The starting design is a 92-residue minibinder that lies along a strand of its target, a bacterial methyltransferase domain-containing protein.

Target: MANYQTFAKLYDDLFDDDAYADWLQYAVNQIKNPQAPLLELAGGAGRLALRLKQKGFDVTVFDLSEEMLSLAQAHAAEAQVDLPLVQGDMREWSDYQKQFGTITSFADSFNYLANEVETLMAFQQVYDHLTTGGQFLFDVITPYQTDVYYPGYMYNYHDDEMAFLWSSYGVENAVHTVEHELIFFIYDEAIDGYKQLTEIHTERTYDLGTYQRLLAQAGFVHIEVTGDFGRQKQVDDQTNRWFFSAQKG

Starting binder: RRRRRLFAVFAFRVRDDDGDEIYLLIIIYRNKDDNLDPVYVYIDDDDITVETTDDGGDEITIDVDIDDNGRFFVHVDINGERYRAETQLSRR

A model of the two together, with the target as the first chain:
């Protein structure tokens, strides 16, 4: 009886308590000033931010999607935790006046931006909203992930009420770009059958030097890159995700 | 959009002839006639490789690894087109 379930709600329901465990551990290990205000940029339904809040971080969630923020509010209420939420576009939020000691953006959120110009715009916004000495932490998928791993990749899950099919495709004539086709089949008792919900999400990435150049162009210094949630100190041609740490000043 | 040969992979708990709980993987793919066909893979605790050829001459290789959390990592090769699939048992 899922009569008003949205795609965002169904997708969020796929995650358990451990879904963000590696990002949580990375954040705890890497944040230099845990007492300073922290902004989780593109924080979605707030599952990671909630766990950071429970560890004593002063976390605010920032996301474009009002529906994702509504889910974040529901999760925070269920956990009886006050989680501040801000609706905004990571490409342009100069009207927001608060400054942060740390800004994070995890789970390849930047890979959904359309191009290098938008990526630089978002880096500049992060830079402008950090205090002097502040830290920016984020991860992106790599060209190995877009060009080798994801083409032909599939994740499926099912239970008594639904089936979920995720299929990833390379994009002809688009360098380092993938499309993710996400399909839910949801049992509908009224028709004794299944309704289909489908979304297509596009991710794109750039080579390592491009990210380093764009970060420097935005004003960042001490730019460091690791793989595997910080465990791979020197990245290589098969690294699937880069974790960046960069500083303002 | 490019038409992919691998359509779906789902994992189930089933019982063998002795009543012991084992896994069934159902791999659904598009054959040369553009119909959906299944391959059934029965697994107890071992990593497994299955090689088969369908009526249309498609050669299919399926390699299955299962981790300690009950996640299935499945590599499917259909006439040299390679797919990586992940699935898991229902949590409910």
């Amino acid at each position: 009886m899922a009569n008003y379930q949205t795609f965002a709600k169904l997708y969020d329901d796929l995650f358990d308590d451990d879904a963000y465990a590696d990002w949580l551990q990375y954040a705890v290990n890497q944040i230099k000033n845990p007492q300073a205000p922290l902004l989780e940029l593109a924080g979605g339904a707030g599952r990671l931010a909630l766990r950071l809040k429970q560890k004593g971080f002063d976390v605010t969630v920032f996301d474009l999607s009002e529906e994702m923020l509504s889910l974040a509010q529901a999760h925070a209420a269920e956990a009886q935790v006050d989680l501040p939420l801000v609706q905004g576009d990571m490409r342009e939020w100069s009207d927001y006046q608060k400054q942060f000691g740390t800004i994070t953006s995890f789970a390849d959120s930047f890979n959904y931006l359309a191009n290098e110009v938008e990526t630089l715009m978002a880096f500049q916004q992060v830079y402008d909203h950090l205090t002097t000495g502040g830290q920016f932490l984020f991860d992106v998928i790599t060209p190995y992930q877009t060009d080798v791993y994801y083409p032909g990749y599939m994740y499926n899950y099912h239970d008594d009420e639904m089936a979920f099919l995720w299929s990833s495709y390379g994009v002809e004539n688009a360098v380092h770009t993938v499309e993710h086709e996400l399909i839910f089949f949801i049992y509908d008792e009224a028709i004794d059958g299944y309704k289909q919900l489908t979304e297509i999400h596009t991710e794109r990435t750039y080579d390592l030097g491009t990210y380093q150049r764009l970060l420097a162009q935005a004003g960042f210094v001490h730019i460091e890159v690791t793989g595997d949630f910080g465990r791979q100190k020197q990245v290589d041609d098969q690294t699937n995700r880069w974790f960046f740490s960069a500083q303002k000043g | 959009r490019r038409r992919r040969r691998l359509f779906a992979v789902f994992a189930f708990r089933v019982r063998d002839d002795d009543g012991d709980e084992i896994y069934l993987l159902i791999i659904i793919y598009r054959n040369k006639d553009d119909n959906l066909d299944p391959v059934y893979v029965y697994i107890d605790d071992d990593d497994i490789t299955v090689e088969t050829t369908d009526d249309g001459g498609d050669e299919i290789t399926i390699d299955v690894d299962i981790d300690d959390n009950g996640r299935f990592f499945v590599h499917v090769d259909i006439n040299g087109e390679r797919y990586r699939a992940e699935t898991q048992l229902s949590r409910r």

Binder strands 1 and 7 form backbone hydrogen bonds with the target's Gly152–Asn156 stretch. The binder's N-terminal loop reaches Tyr169, and its C-terminal loop reaches the target's Asp16. Substitutions are always in the binder, and residues numbered above 92 are the target's. Every structure, gain and loss here is computed rather than measured.

Q: In round 1, Arg4 touches Gly152, Tyr153, Ser167, Ser168 and Tyr169. Arg91 bonds to the target's Leu14, Asp16 and Tyr157, while Asn35 makes no lasting contact. With R4Q, N35D and R91K, how would the binder fare?

A: Likely better, so all three carry forward. Gln4 keeps only Ser168 and Tyr169, Lys91 keeps Asp16 and Tyr157, and Asp35 stays off the interface. These reduced contacts do not explain the gain.

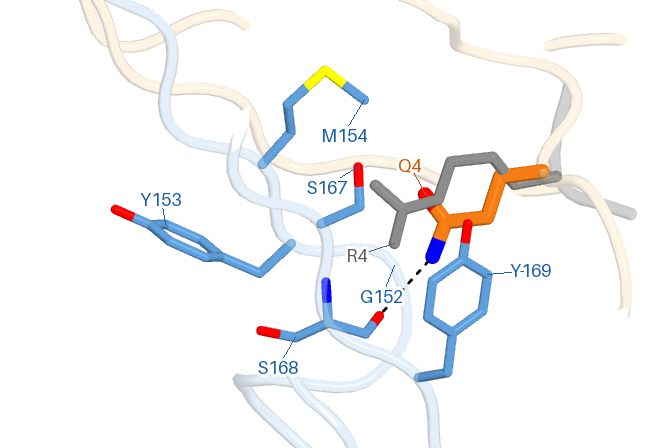
R4Q near the target's Ser168 and Tyr169, with the old side chain gray, the new one orange and target residues blue. These views use one predicted model apiece and draw its polar contacts as dashes; the text counts only contacts that most of the models share.

Q: In round 2, Arg84 and Glu86 pair with the target strand and contact Tyr149 and Tyr153, respectively, among others. Ala11 grazes His158, and Leu89 grazes Tyr157. Do A11K, R84K, E86R and L89G strengthen predicted binding?

A: No, it gets far weaker, and no reliable pose emerges. Added positive charge or glycine's flexibility might unsettle the pairing.

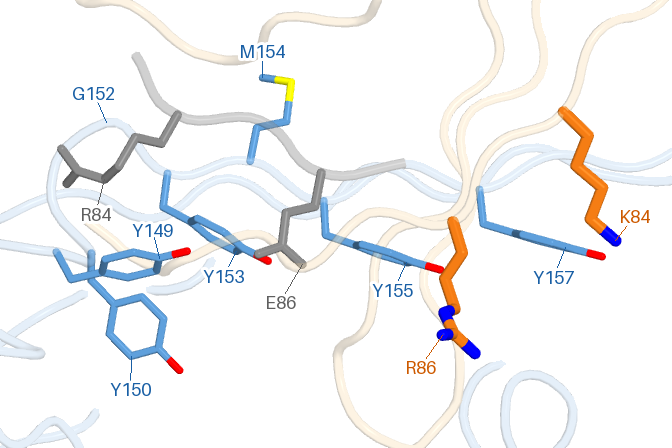
E86R and R84K near Tyr149, Tyr153 and Tyr155, with the variant laid onto the earlier pose.

Q: In round 3, loop residue Gln88 contacts Tyr155 and Tyr157, Ser90 rests against Asp159, and Arg15 has no stable partner. What is the expected affinity change for R15E, Q88R and S90P?

A: An increase, and all three are kept. Arg88 adds a hydrogen bond to the target's Leu14 backbone, and Pro90 adds His158, though Glu86 loses a bond to Tyr149. Glu15 stays clear. Arginine's reach and proline's stiffness may both help.

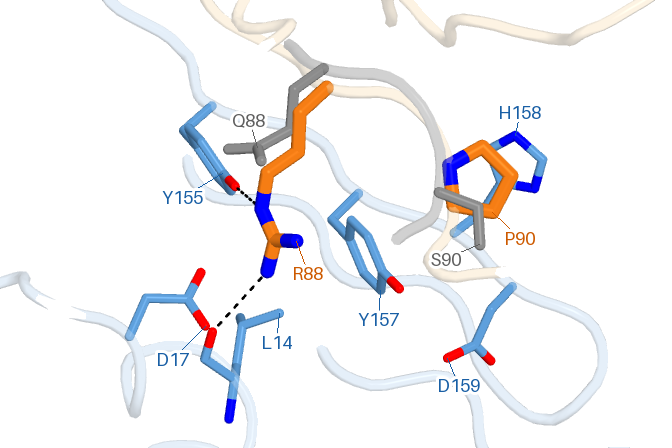
Q88R and S90P beside the target's Leu14, Tyr155, Tyr157, His158 and Asp159.

Q: In round 4, Arg84 holds Val148, Tyr149 and Met154, Ala85 lies against Met154, and Arg88 links the target's Leu14 to Tyr155 and Tyr157. Do R84D, A85M and R88W make the modelled binder stickier?

A: No, far less sticky. Met85 adds Asn156 and Trp88 keeps both tyrosines, but the Leu14 bond goes and Asp84 only brushes the strand. Lost backbone bonds probably outweigh the extra packing.

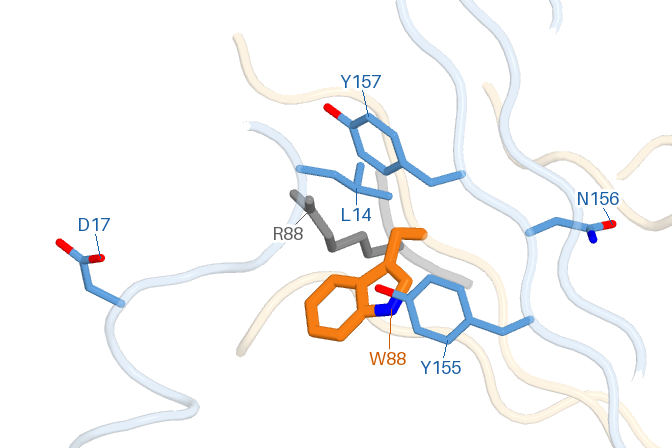
R88W near the target's Leu14, Tyr155 and Tyr157.

Q: In round 5, Arg2 skims Tyr169, while Tyr23, Val39 and Thr53 lie off the interface. How would R2P, Y23P, V39I and T53E fare against the best design so far?

A: Likely better, and all four carry forward. Pro2 still only skims Tyr169 and the others gain no partners, so contacts leave the improvement unexplained.

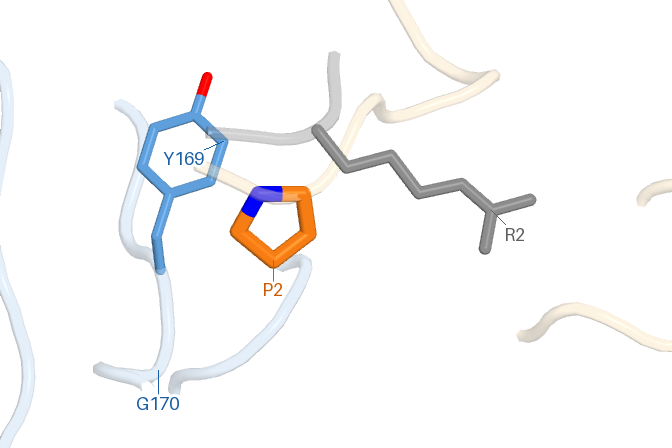
R2P beside Tyr169 and Gly170.

Q: In round 6, Arg1 lies against Tyr169 and forms a salt bridge with Glu181. Arg84 hydrogen-bonds to Val148's backbone, and Thr87 to Asn156's. Do R1H, R84L and T87I strengthen predicted binding?

A: No, it weakens. His1 keeps Tyr169 but trades the salt bridge for a hydrogen bond to Glu179. Leu84 stays paired and Ile87 touches Asn156, but these nonpolar side chains cannot hydrogen-bond, which may contribute.

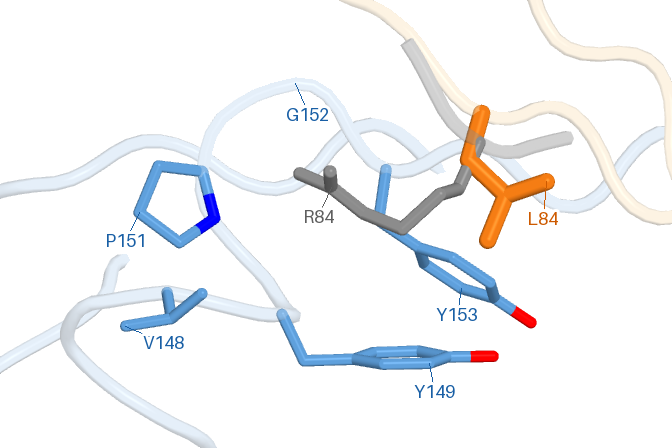
R84L near Val148, Tyr149 and Tyr153.

Q: In round 7, Ala11 has a backbone bond to His158, while Arg84 and Arg88 reach the backbones of the target's Val148 and Leu14. What affinity change is expected from A11F, R84Y and R88I?

A: A large decrease, with no dependable pose. Bulky or branched replacements may be unable to reproduce the arginines' flexible, polar reach.

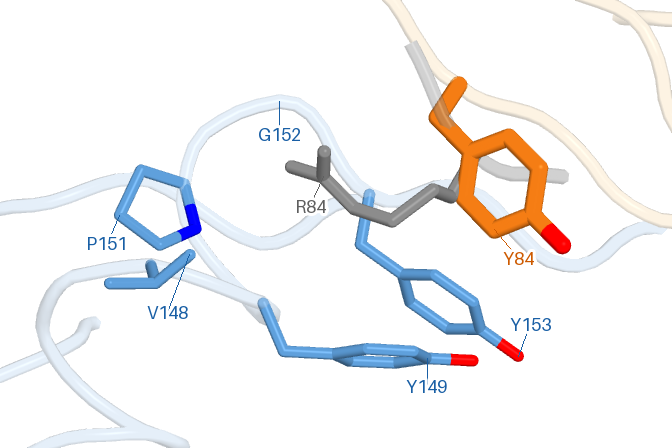
R84Y near Val148, Tyr149 and Gly152.

Q: In round 8, Phe10 nestles against Asn156, Tyr157, His158 and Leu165. Arg1 pairs with Glu181, and Arg88 bonds to the target's Leu14. Do R1E, F10A and R88E make the modelled binder stickier?

A: No, much less sticky. Glu1 disengages, Ala10 only grazes His158, and Glu88 keeps the tyrosines but loses Leu14. Lys91's salt bridge to the target's Asp16 also goes. Removing a ring and bringing negative charges toward acidic patches probably both hurt.

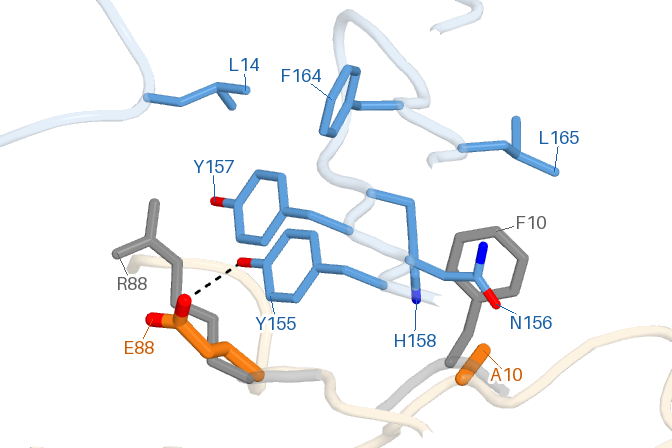
R88E and F10A among the target's Leu14, Tyr155, Tyr157, His158 and Leu165.

Q: In round 9, Arg1 holds Tyr169 and Glu181, Phe10 sits by Leu165, and Pro90 meets His158 and Asp159. How would the binder fare with R1Q, F10Y and P90L?

A: Likely far worse, and its placement becomes uncertain. The lost charge, an added hydroxyl or a looser loop could each be responsible.

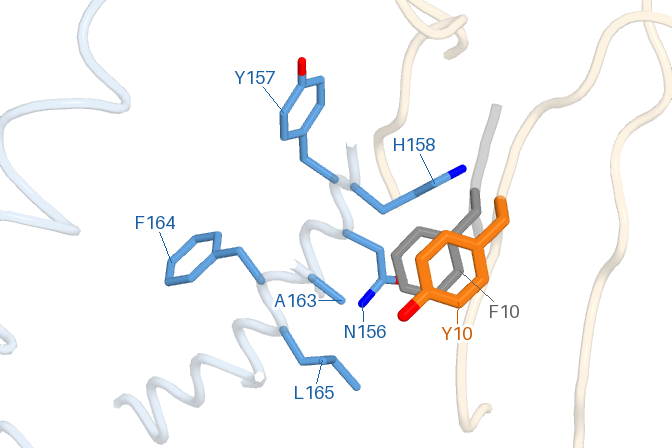
F10Y near Asn156, Tyr157, His158 and Leu165.

Q: In round 10, Arg1 contacts Tyr169 and Glu181, Pro2 brushes Tyr169, and Ala8 lightly touches Met154, Asn156 and Leu165. Do R1V, P2L and A8L strengthen predicted binding?

A: No, it falls sharply. Val1 and Leu2 leave the target, Leu8 gains nothing, and Lys91 loses the target's Asp16. Hydrophobic residues seem a poor replacement for the charged N-terminal anchor.

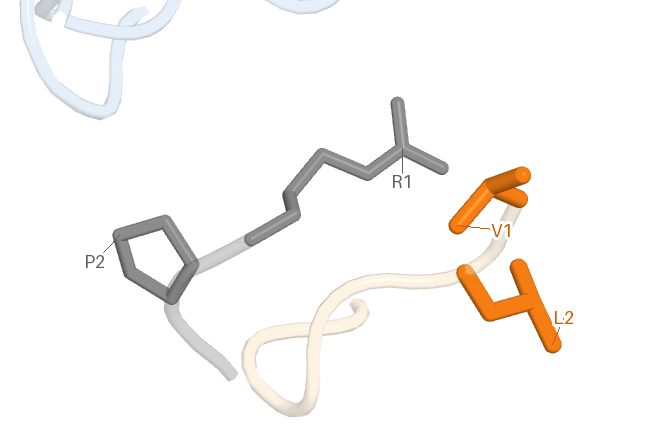
R1V and P2L, with the old binder laid onto the new pose and no target residue close enough to draw.

Q: In round 11, Arg84 hydrogen-bonds to Val148 and Glu86 to Tyr153, while Lys91 forms salt bridges with the target's Asp16 and Asp17. What is the expected affinity change for R84V, E86L and K91E?

A: A decrease. Val84 and Leu86 preserve strand pairing and tyrosine packing but lose those hydrogen bonds. Glu91 keeps only its backbone bond to Tyr157, and the aspartates probably repel it.

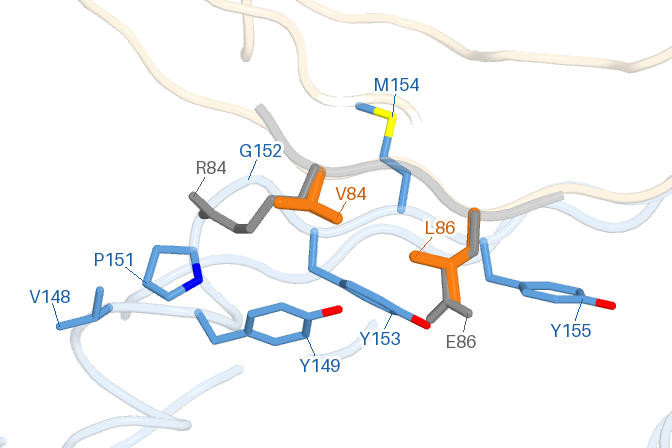
E86L and R84V near Val148, Tyr149, Tyr153 and Tyr155.

Q: In round 12, Phe10 covers the patch from Asn156 to His158 plus Leu165, Phe12 leans on His158, and Arg1 pairs with Glu181. Do R1H, F10M and F12Q make the modelled binder stickier?

A: No, less sticky. His1 keeps just Tyr169, Met10 keeps just His158, and Gln12 scarcely reaches it. Gln4 and Lys91 also lose bonds. Flexible chains probably cover this surface less well than flat rings.

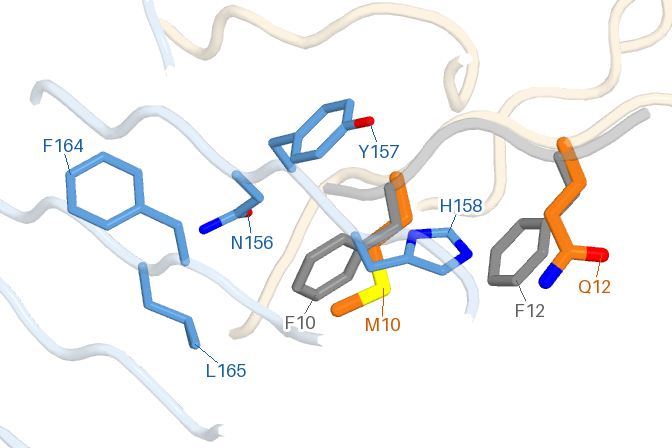
F10M and F12Q near Asn156, His158 and Leu165.

Q: In round 13, Leu6 rests on Met154, Glu86 lies against Tyr153 and Tyr155, and Lys91 engages the target's Asp16 and Asp17. How would L6W, E86W and K91T fare?

A: Likely far worse. Trp86 retains its predecessor's contacts, but Trp6 leaves Met154, Thr91 forms no salt bridge, and Arg1 and Gln4 lose contacts. Loosening at both ends is a plausible cause.

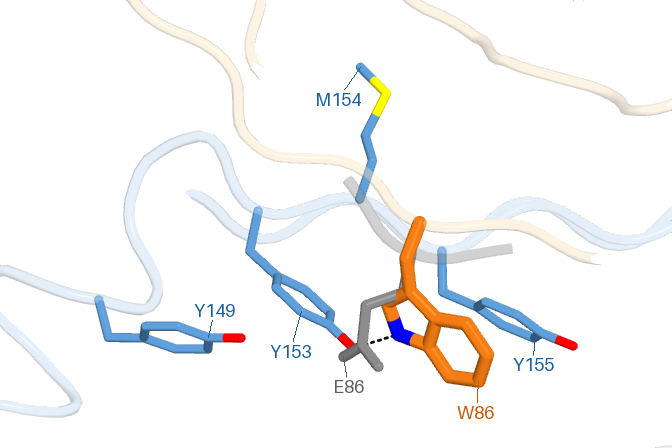
E86W beside Tyr153, Met154 and Tyr155.

Q: In round 14, Arg1 and Gln4 lie against Tyr169, Phe12 against His158, and Glu86 against Tyr153 and Tyr155. Do R1V, Q4S, F12T and E86T strengthen predicted binding?

A: No, it weakens greatly. Thr86 keeps the same partners, but Val1, Ser4 and Thr12 disengage, perhaps being too short. Lys91 gains bonds to the target's Asp13 and Leu14, while Ala11 and Arg88 each lose one.

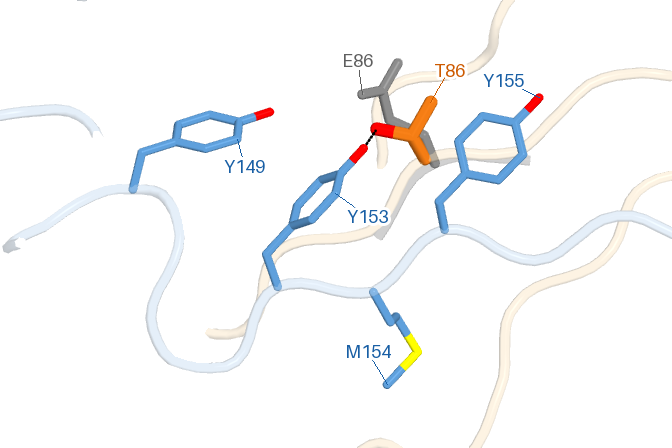
E86T beside Tyr153, Met154 and Tyr155.

The best design overall comes from round 5 and combines the substitutions of rounds 1, 3 and 5. It is predicted to bind far better than the start, with a confidently modelled interface.

Final binder: RPRQRLFAVFAFRVEDDDGDEIPLLIIIYRNKDDDLDPIYVYIDDDDITVETEDDGGDEITIDVDIDDNGRFFVHVDINGERYRAETRLPKR

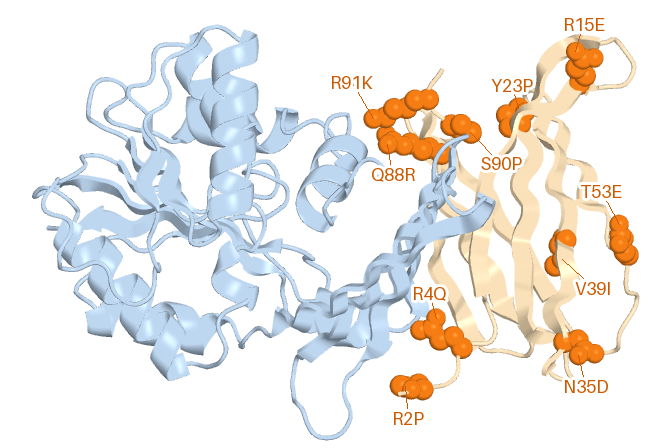
The whole final complex, with the target pale blue, the binder pale orange and side chains that differ from the start as orange spheres.

The predictions favor a binder that pairs its backbone with the target's Met154–His158 stretch through positions 9, 11, 84 and 86. Since substitutions always came in groups, individual preferences remain inferences. Phenylalanines at 10 and 12 suit the surface around His158, with Leu6 on Met154 and Pro90 by Asp159. Glu86 and Thr87 add hydrogen bonds, although tryptophan and threonine at 86 make the same contacts as glutamate.

At the edges, the models favor long, positive side chains: Arg1 for Glu181, Lys91 for the target's Asp16 and Asp17, and Arg84 and Arg88 for the backbones of its Val148 and Leu14. They argue against acidic or hydrophobic replacements at these anchors, and against giving up the rings at 10 and 12.